Target, a SPOR domain-containing protein from Bacteroidota: MAKIAVKTYKEAVEATPDVKNCFQAGLSGLGTNSTKVNAVNTRLFNGSVNIDLCTATKYANENRWDYSFGYNDKAYFIEVHPANTSEVDVVIKKLQWLKNWLSSQAPELNKIKAQTPYYWIQSGKGAILPGSNQARKVAQAGIKPMPSLRLS

Starting binder, a 70-residue minibinder: QSLLSRLRRRFARARRAMARDGSLSAINELYDEFREYRRAMGRSSDDAFRRLWRAFLRFVARYRAWRARQ

Co-folded model of the target and the binder:
Amino acid sequence: MAKIAVKTYKEAVEATPDVKNCFQAGLSGLGTNSTKVNAVNTRLFNGSVNIDLCTATKYANENRWDYSFGYNDKAYFIEVHPANTSEVDVVIKKLQWLKNWLSSQAPELNKIKAQTPYYWIQSGKGAILPGSNQARKVAQAGIKPMPSLRLS
Amino acid sequence: QSLLSRLRRRFARARRAMARDGSLSAINELYDEFREYRRAMGRSSDDAFRRLWRAFLRFVARYRAWRARQ
């Protein structure tokens, strides 16, 4: 039986026209937000992309997602965003944009996404009101905000 | 506006740094500042900011095109 070839993170980025020239080493694509992502084994980071910046011209009026990075050749997608209750709908719209973009424009990145690939990293001390409709939306989408992400 | 004036100065610096050595780090740092200003202003960004943002996007597009030819 022939084995289906799976691209590395860098290869998957380079196969994606919208971001192919935006690959950066390590977490450099996250800019000042690189400190919000950490790992047990930092040698496993495969690079990163500032998706928002690199797609801003083509998708100027859309709810673009912030970043992607590779870890152990799986793709992760993080949004750094305030975590007040009023921000939930915007982050859900950004997640929907990302999923549509992955399926239509970035199939090679979509193929290598981690089992739990989407994260909301909060950019402040805000919190979603417990019991609210917005808290239910976040739970249903599986994207509860967190102060930082540590990969194992 | 002091925030907008700071963005203009940093944009001019980033253009000079890129012309010298092609560094993406100056662009990433400037993007972070534009992002914070845009987030603070929300949907109510003034015309001066919108013009500067579009100029920045054109600059990034030129850089990407230049880099693709290397």
């Amino acid at each position: 039986m022939a084995k289906i070839a799976v691209k590395t993170y860098k290869e998957a980025v380079e196969a994606t026209p919208d971001v192919k020239n935006c690959f950066q080493a390590g977490l450099s694509g996250l800019g000042t937000n690189s400190t919000k992502v950490n790992a047990v084994n930092t040698r496993l980071f495969n690079g990163s992309v500032n998706i928002d910046l690199c797609t801003a011209t083509k998708y100027a009026n859309e709810n673009r997602w912030d970043y992607s990075f590779g870890y152990n050749d799986k793709a992760y997608f993080i949004e750094v965003h305030p975590a007040n209750t009023s921000e939930v709908d915007v982050v859900i719209k950004k997640l929907q944009w990302l999923k549509n973009w992955l399926s239509s424009q970035a199939p090679e990145l979509n193929k290598i996404k981690a089992q739990t690939p989407y994260y909301w990293i909060q950019s402040g001390k805000g919190a979603i009101l417990p019991g609210s409709n917005q808290a239910r939306k976040v739970a249903q989408a599986g994207i509860k905000p967190m102060p930082s992400l540590r990969l194992s | 506006q002091s925030l907008l004036s700071r963005l203009r100065r940093r944009f001019a610096r980033a253009r000079r740094a890129m012309a010298r050595d092609g560094s993406l780090s100056a662009i990433n740092e400037l993007y972070d500042e534009f992002r914070e200003y845009r987030r603070a202003m929300g949907r109510s960004s003034d015309d001066a900011f919108r013009r500067l943002w579009r100029a920045f996007l054109r600059f990034v597009a030129r850089y990407r095109a230049w880099r693709a030819r290397q």

The target site includes a helix and loop from S28 to N33, a patch around D52 and L53, loop residues N21 to Q24, and nearby D66, H81, P82 and S123. All structures and outcomes here are a model's predictions, not laboratory measurements. Residues belong to the binder unless assigned to the target. The starting design, which the model cannot dock reliably, is the first lead.

Would R38Y/R67E outcompete the current lead for the target? No, it is predicted to lose. The replacements remove positive charge from helices 2 and 3, but neither design docks convincingly, so contacts cannot explain the loss.

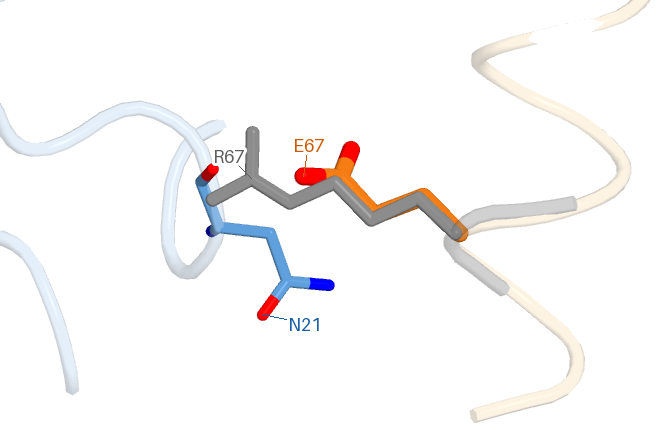
R67E near target N21, with the old binder overlaid on the new pose, the old side chain gray, the new one orange and the target blue. Here and below, any dashes link polar atoms that lie close in one sampled model; the discussion ignores those that don't recur across predictions.

What does Y31E/R38Y do to binding? It impairs predicted binding. Helix 2 loses a ring at 31 and gains one at 38, but placement remains too uncertain to suggest a cause.

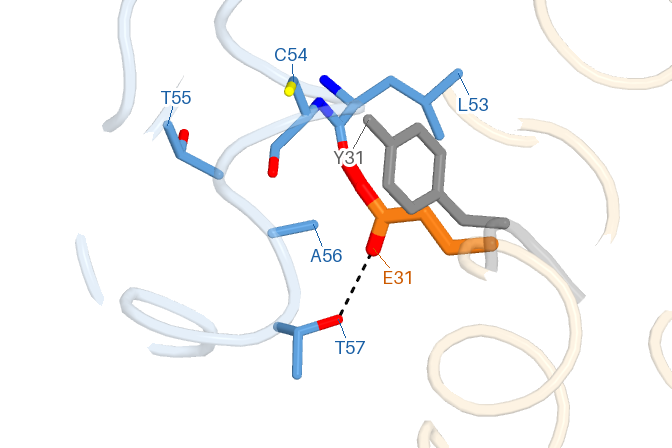
Y31E near target L53 to T57, with the old binder overlaid on the new pose.

Would you expect N28T to destabilise the complex? No, the modelled complex is stabilised. A credible pose appears, with T28 in helix 2 grazing target Q24, S28 and G31. Compact threonine may suit this glycine-rich surface better than asparagine, though such light contact explains little. This mutant becomes the lead.

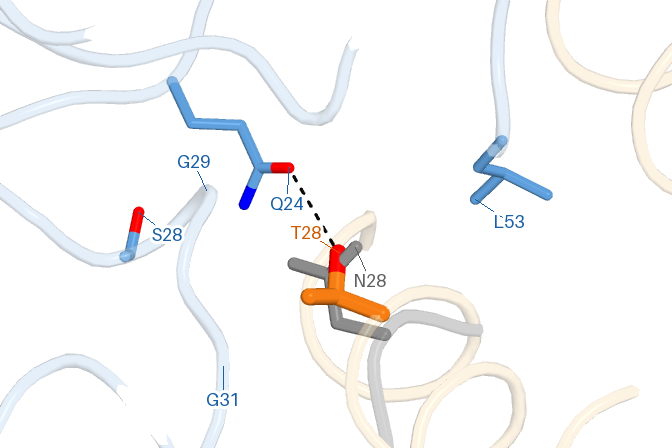
N28T near target Q24, S28 and G31.

Can I order E29Y/R64L without worrying about losing binding? Yes, predicted binding improves. In helix 2, E29 had no lasting contact, whereas Y29 lies against target G31 and T32 and hydrogen-bonds to the former's backbone. Glycine leaves room for a ring to approach the main chain. In helix 3, L64 gives up arginine's backbone bonds to target D18 and C54, resting on target C22 and C54. R35 also gains a salt bridge to target D52, though some other contacts lapse. Either replacement could be responsible, and both are kept.

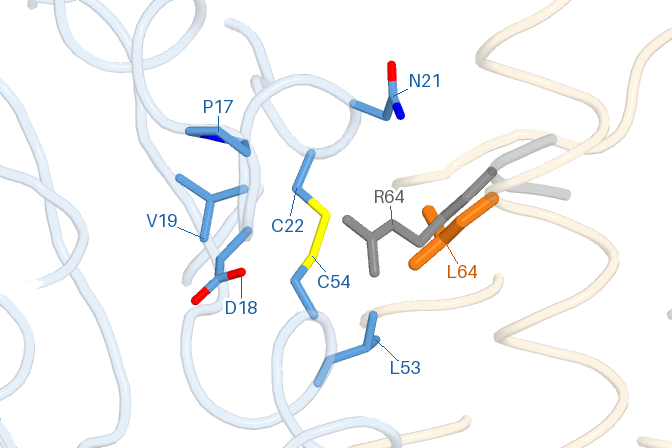
R64L near target D18, C22 and C54.

Would A61G outcompete the current lead? Plausibly not; the two are predicted to be evenly matched. Either residue in helix 3 only brushes target T57, so the methyl group seems to add little. A61 stays.

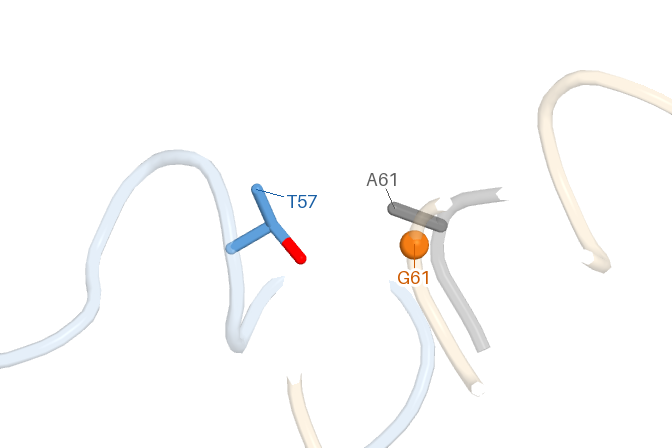
A61G beside target T57.

What does R67Y do to binding? It weakens predicted binding. R67 in helix 3 hydrogen-bonds to the backbone of target N21, while tyrosine merely leans on that residue. The ring apparently cannot make up for the lost bond, and R67 stays.

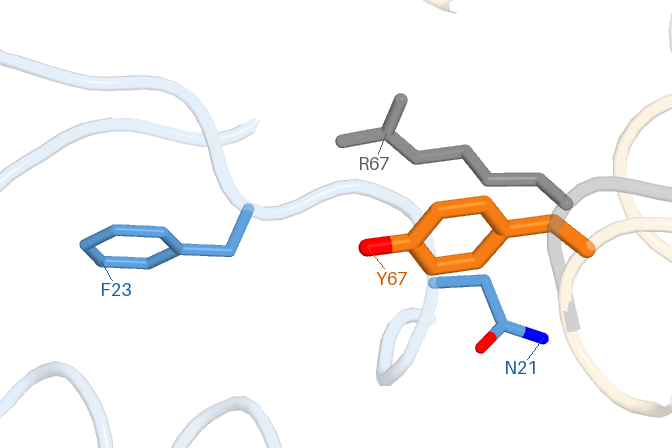
R67Y near target N21 and F23.

Would you expect L24I/Y31I to destabilise the complex? Yes, severely, in the prediction, and no reliable pose remains. In helix 2, L24 nestled against target C22 and Q24, while Y31 covered target D52 and L53 and hydrogen-bonded to the aspartate. Isoleucine cannot supply that bond, a plausible cause, although the altered shape at 24 may also matter. Both are discarded.

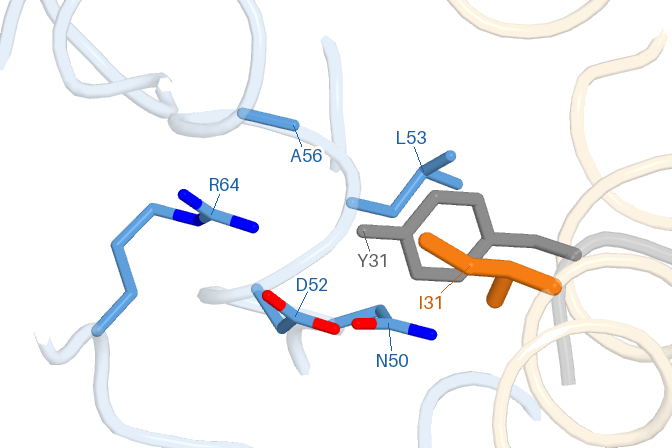
Y31I near target D52 and L53.

Can I order D32S/R35K/R39Y without risking binding? Yes, binding is expected to improve. All three lie in helix 2. S32 keeps aspartate's backbone bond to target T32, trades a bond to target Y67 for one to the threonine's side chain, and touches target G31. K35 retains arginine's salt bridges to target D52 and D66, but loses its bond to target Y67 and sits near the like-charged target K94. R39 only touched target P82, whereas Y39 also packs against and hydrogen-bonds to target H81. Meanwhile, E36 gains a bond to target S123. The broader polar network may explain the gain, and all three carry forward without individual credit.

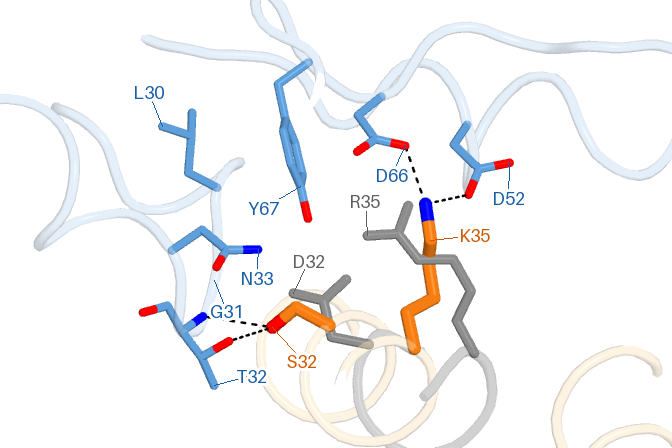
D32S and R35K near target T32, D52, D66 and Y67.

Would Q1M outcompete the current lead? Plausibly not; predicted binding is about equal. Neither residue at the binder's tip holds on to the target, and the lead is unchanged.

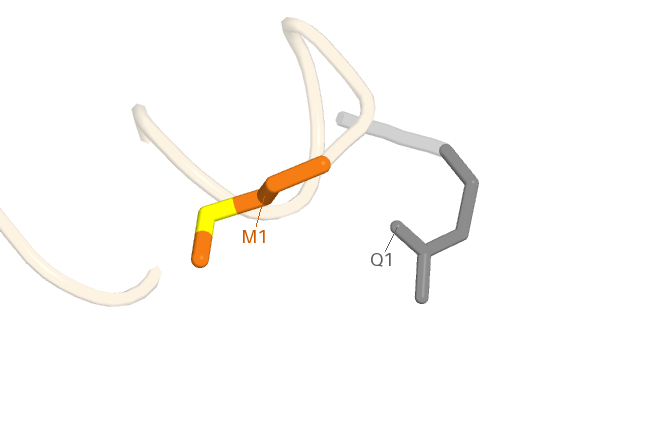
Q1M, with the old binder overlaid on the new pose and no target residue close enough to draw.

What does I27W/Y29R/S32Y do to binding? It greatly impairs predicted binding, and the pose becomes unreliable. In helix 2, I27 only skimmed target L53, but Y29 and S32 both engaged target G31 and T32. Removing one ring while adding two elsewhere may spoil this close fit. None is kept.

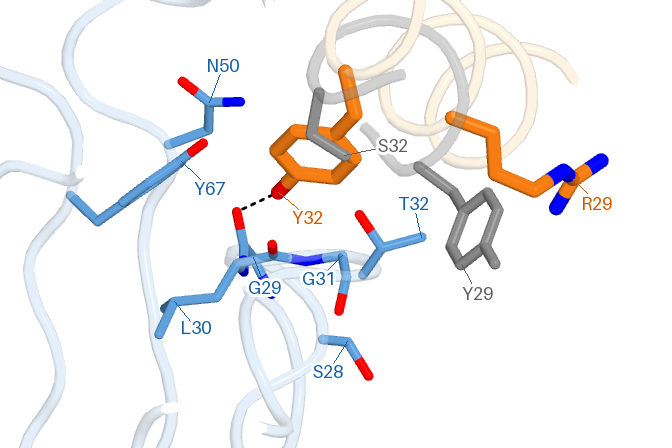
S32Y and Y29R near target G31 and T32.

Would you expect L24E/E36A/L64N to destabilise the complex? Yes, the modelled complex is much less stable. E24 still touches target Q24 but loses target C22, and A36 cannot bond to target S123. N64 exchanges leucine's packing on target L53 for hydrogen bonds to that residue's backbone and target T57. R67 also loses its backbone bond. The new polar contacts seem poor compensation for these losses, so the lead stands.

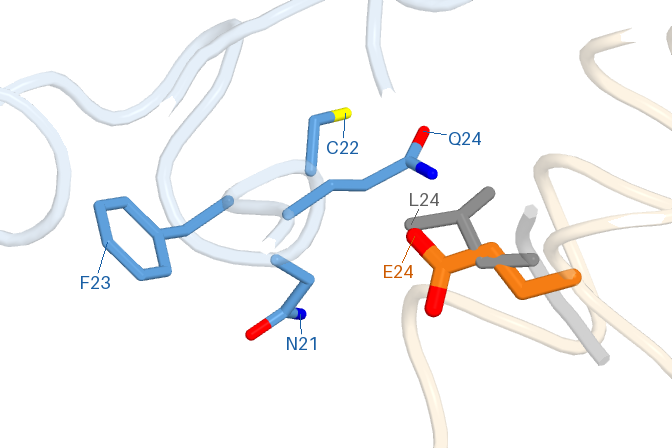
L24E near target C22 and Q24.

Can I order E33R without worrying about losing binding? No, predicted binding drops. Both residues touch target T32 from helix 2, but E36 switches its bond from target S123 to target T32, T28 leaves target N50, and Y29 leaves target G31. The charge reversal may act by unsettling its neighbours. E33 stays.

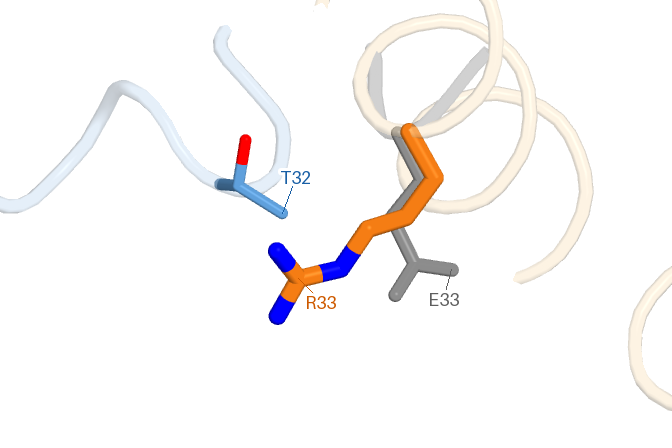
E33R beside target T32.

Would L57R outcompete the current lead? Yes, it is predicted to win. Neither residue at this helix 3 position makes lasting contact with the target, so the contacts do not explain the gain. R57 joins the lead.

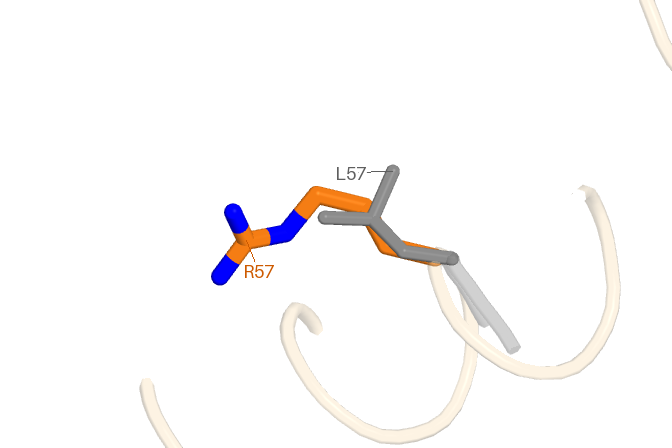
L57R, with no target residue close enough to draw.

What does T28V/E33K/V60K do to binding? It sharply impairs predicted binding, leaving no dependable pose. T28 hydrogen-bonded to target Q24 and fitted against target G29 and N50; valine has its shape but lacks the hydroxyl. Lysines also reverse the charge beside target T32 and replace V60's hydrophobic contact from helix 3 to target L53. Any of these could hurt, and none is kept.

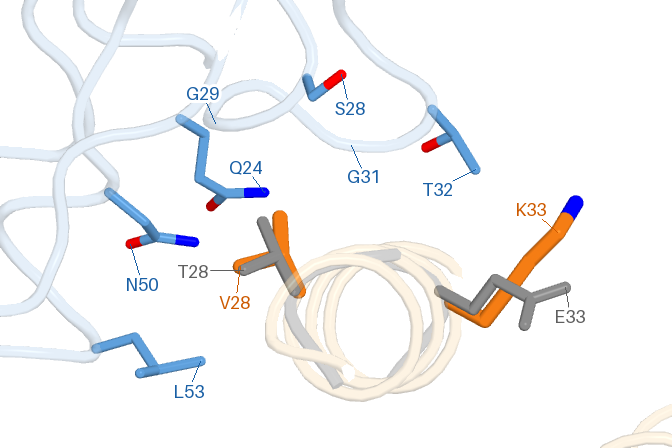
T28V and E33K near target Q24, G29, T32 and N50.

Would you expect E33D/A61G/R67E to destabilise the complex? Yes, the predicted loss is large. D33 still touches target T32 and G61 still skims target T57, but E67 loses arginine's bond to target N21, whose backbone carbonyl would need a donor. Y29 slips off target G31, S32 loses a bond to target T32, and R57 nears the like-charged target R64. Since A61G alone was neutral earlier, the other two are likelier causes. The lead stands.

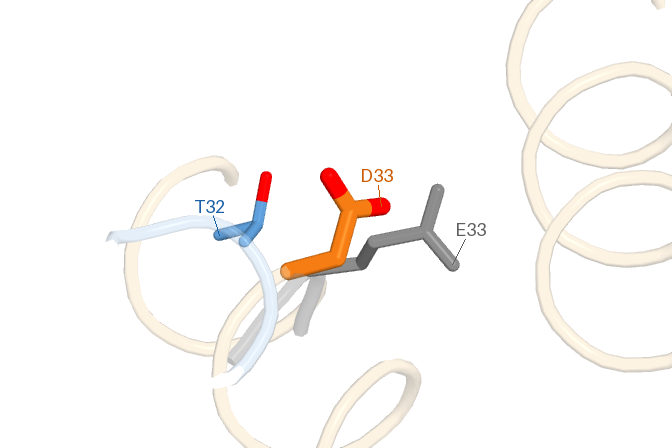
E33D beside target T32.

Can I order S32I/V60I without risking binding? No, binding is expected to fall. I32 packs against target L30, G31 and Y67 but forfeits serine's bonds to target T32, and E36 loses target S123. I60 meets target L53 just as valine did, which points tentatively to the lost polar group at 32. Neither is kept.

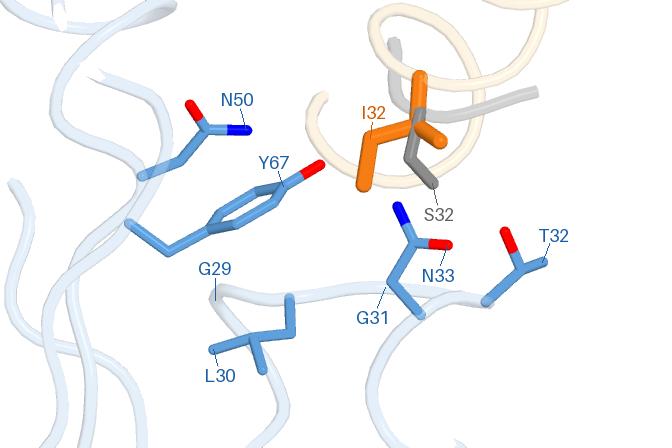
S32I near target L30, G31, T32 and Y67.

Would T28I/Y29M/E36R outcompete the current lead? No, it is predicted to lose by a wide margin. I28 still touches target Q24 and G29 but loses the hydrogen bond and its contact with target N50. M29 covers the same residues as tyrosine, while R36 abandons target S123 and just grazes target T32. Packing alone seems unable to replace the polar contacts, and the lead stands.

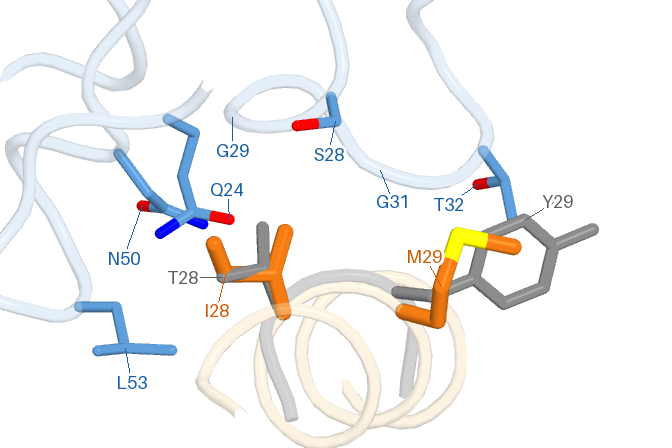
T28I and Y29M near target Q24, G29, G31 and T32.

What does Q1M/M18R/G22V do to binding? It enhances predicted binding. None of these loop positions holds the target before or after, and S32 merely trades its side-chain bond to target T32 for packing, so the contacts leave the gain unexplained. Q1M alone was neutral earlier, hinting that the other two matter more. All three are kept.

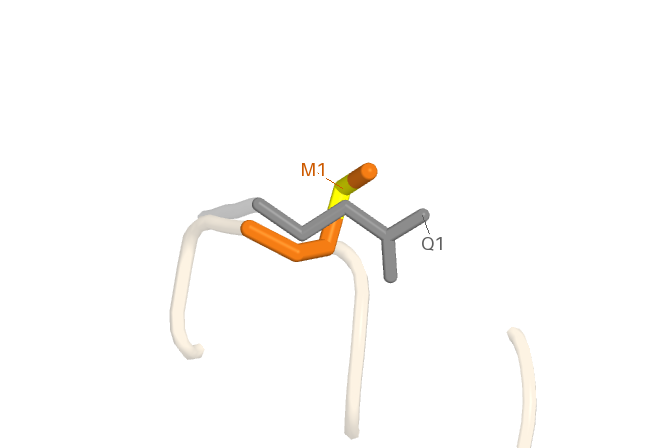
Q1M, with no target residue close enough to draw.

This last mutant is the best overall, with a confidently modelled interface and far better predicted binding than the start: MSLLSRLRRRFARARRARARDVSLSAITYLYSEFKEYRYAMGRSSDDAFRRLWRAFRRFVARYLAWRARQ

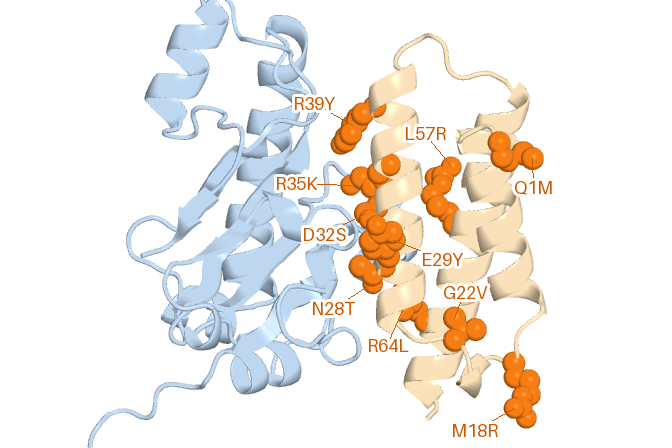
The final complex, with the target pale blue, the binder pale orange and side chains that differ from the start as orange spheres.

The predictions favor an interface carried mainly by helix 2. Small hydroxyl-bearing residues suit 28 and 32, bonding to target Q24 and the backbone of target T32. Tyrosines at 29, 31 and 39 cover target G31/T32, D52/L53 and H81/P82, respectively. A positive residue at 35 pairs with target D52 and D66, and glutamate at 36 reaches target S123. Hydrophobic L24 meets target C22 and Q24, while helix 3 sets V60 and L64 against target L53 and offers R67 to the backbone of target N21.

The predictions disfavor R67Y and E33R, each tested alone. With less certainty, since they came in combinations, they also argue against nonpolar or bulky residues at 28 and 32, losing Y31 or E36, and making 24, 60 or 64 polar. Arginine at 57 and the final loop replacements are favored too, for reasons the contacts do not reveal.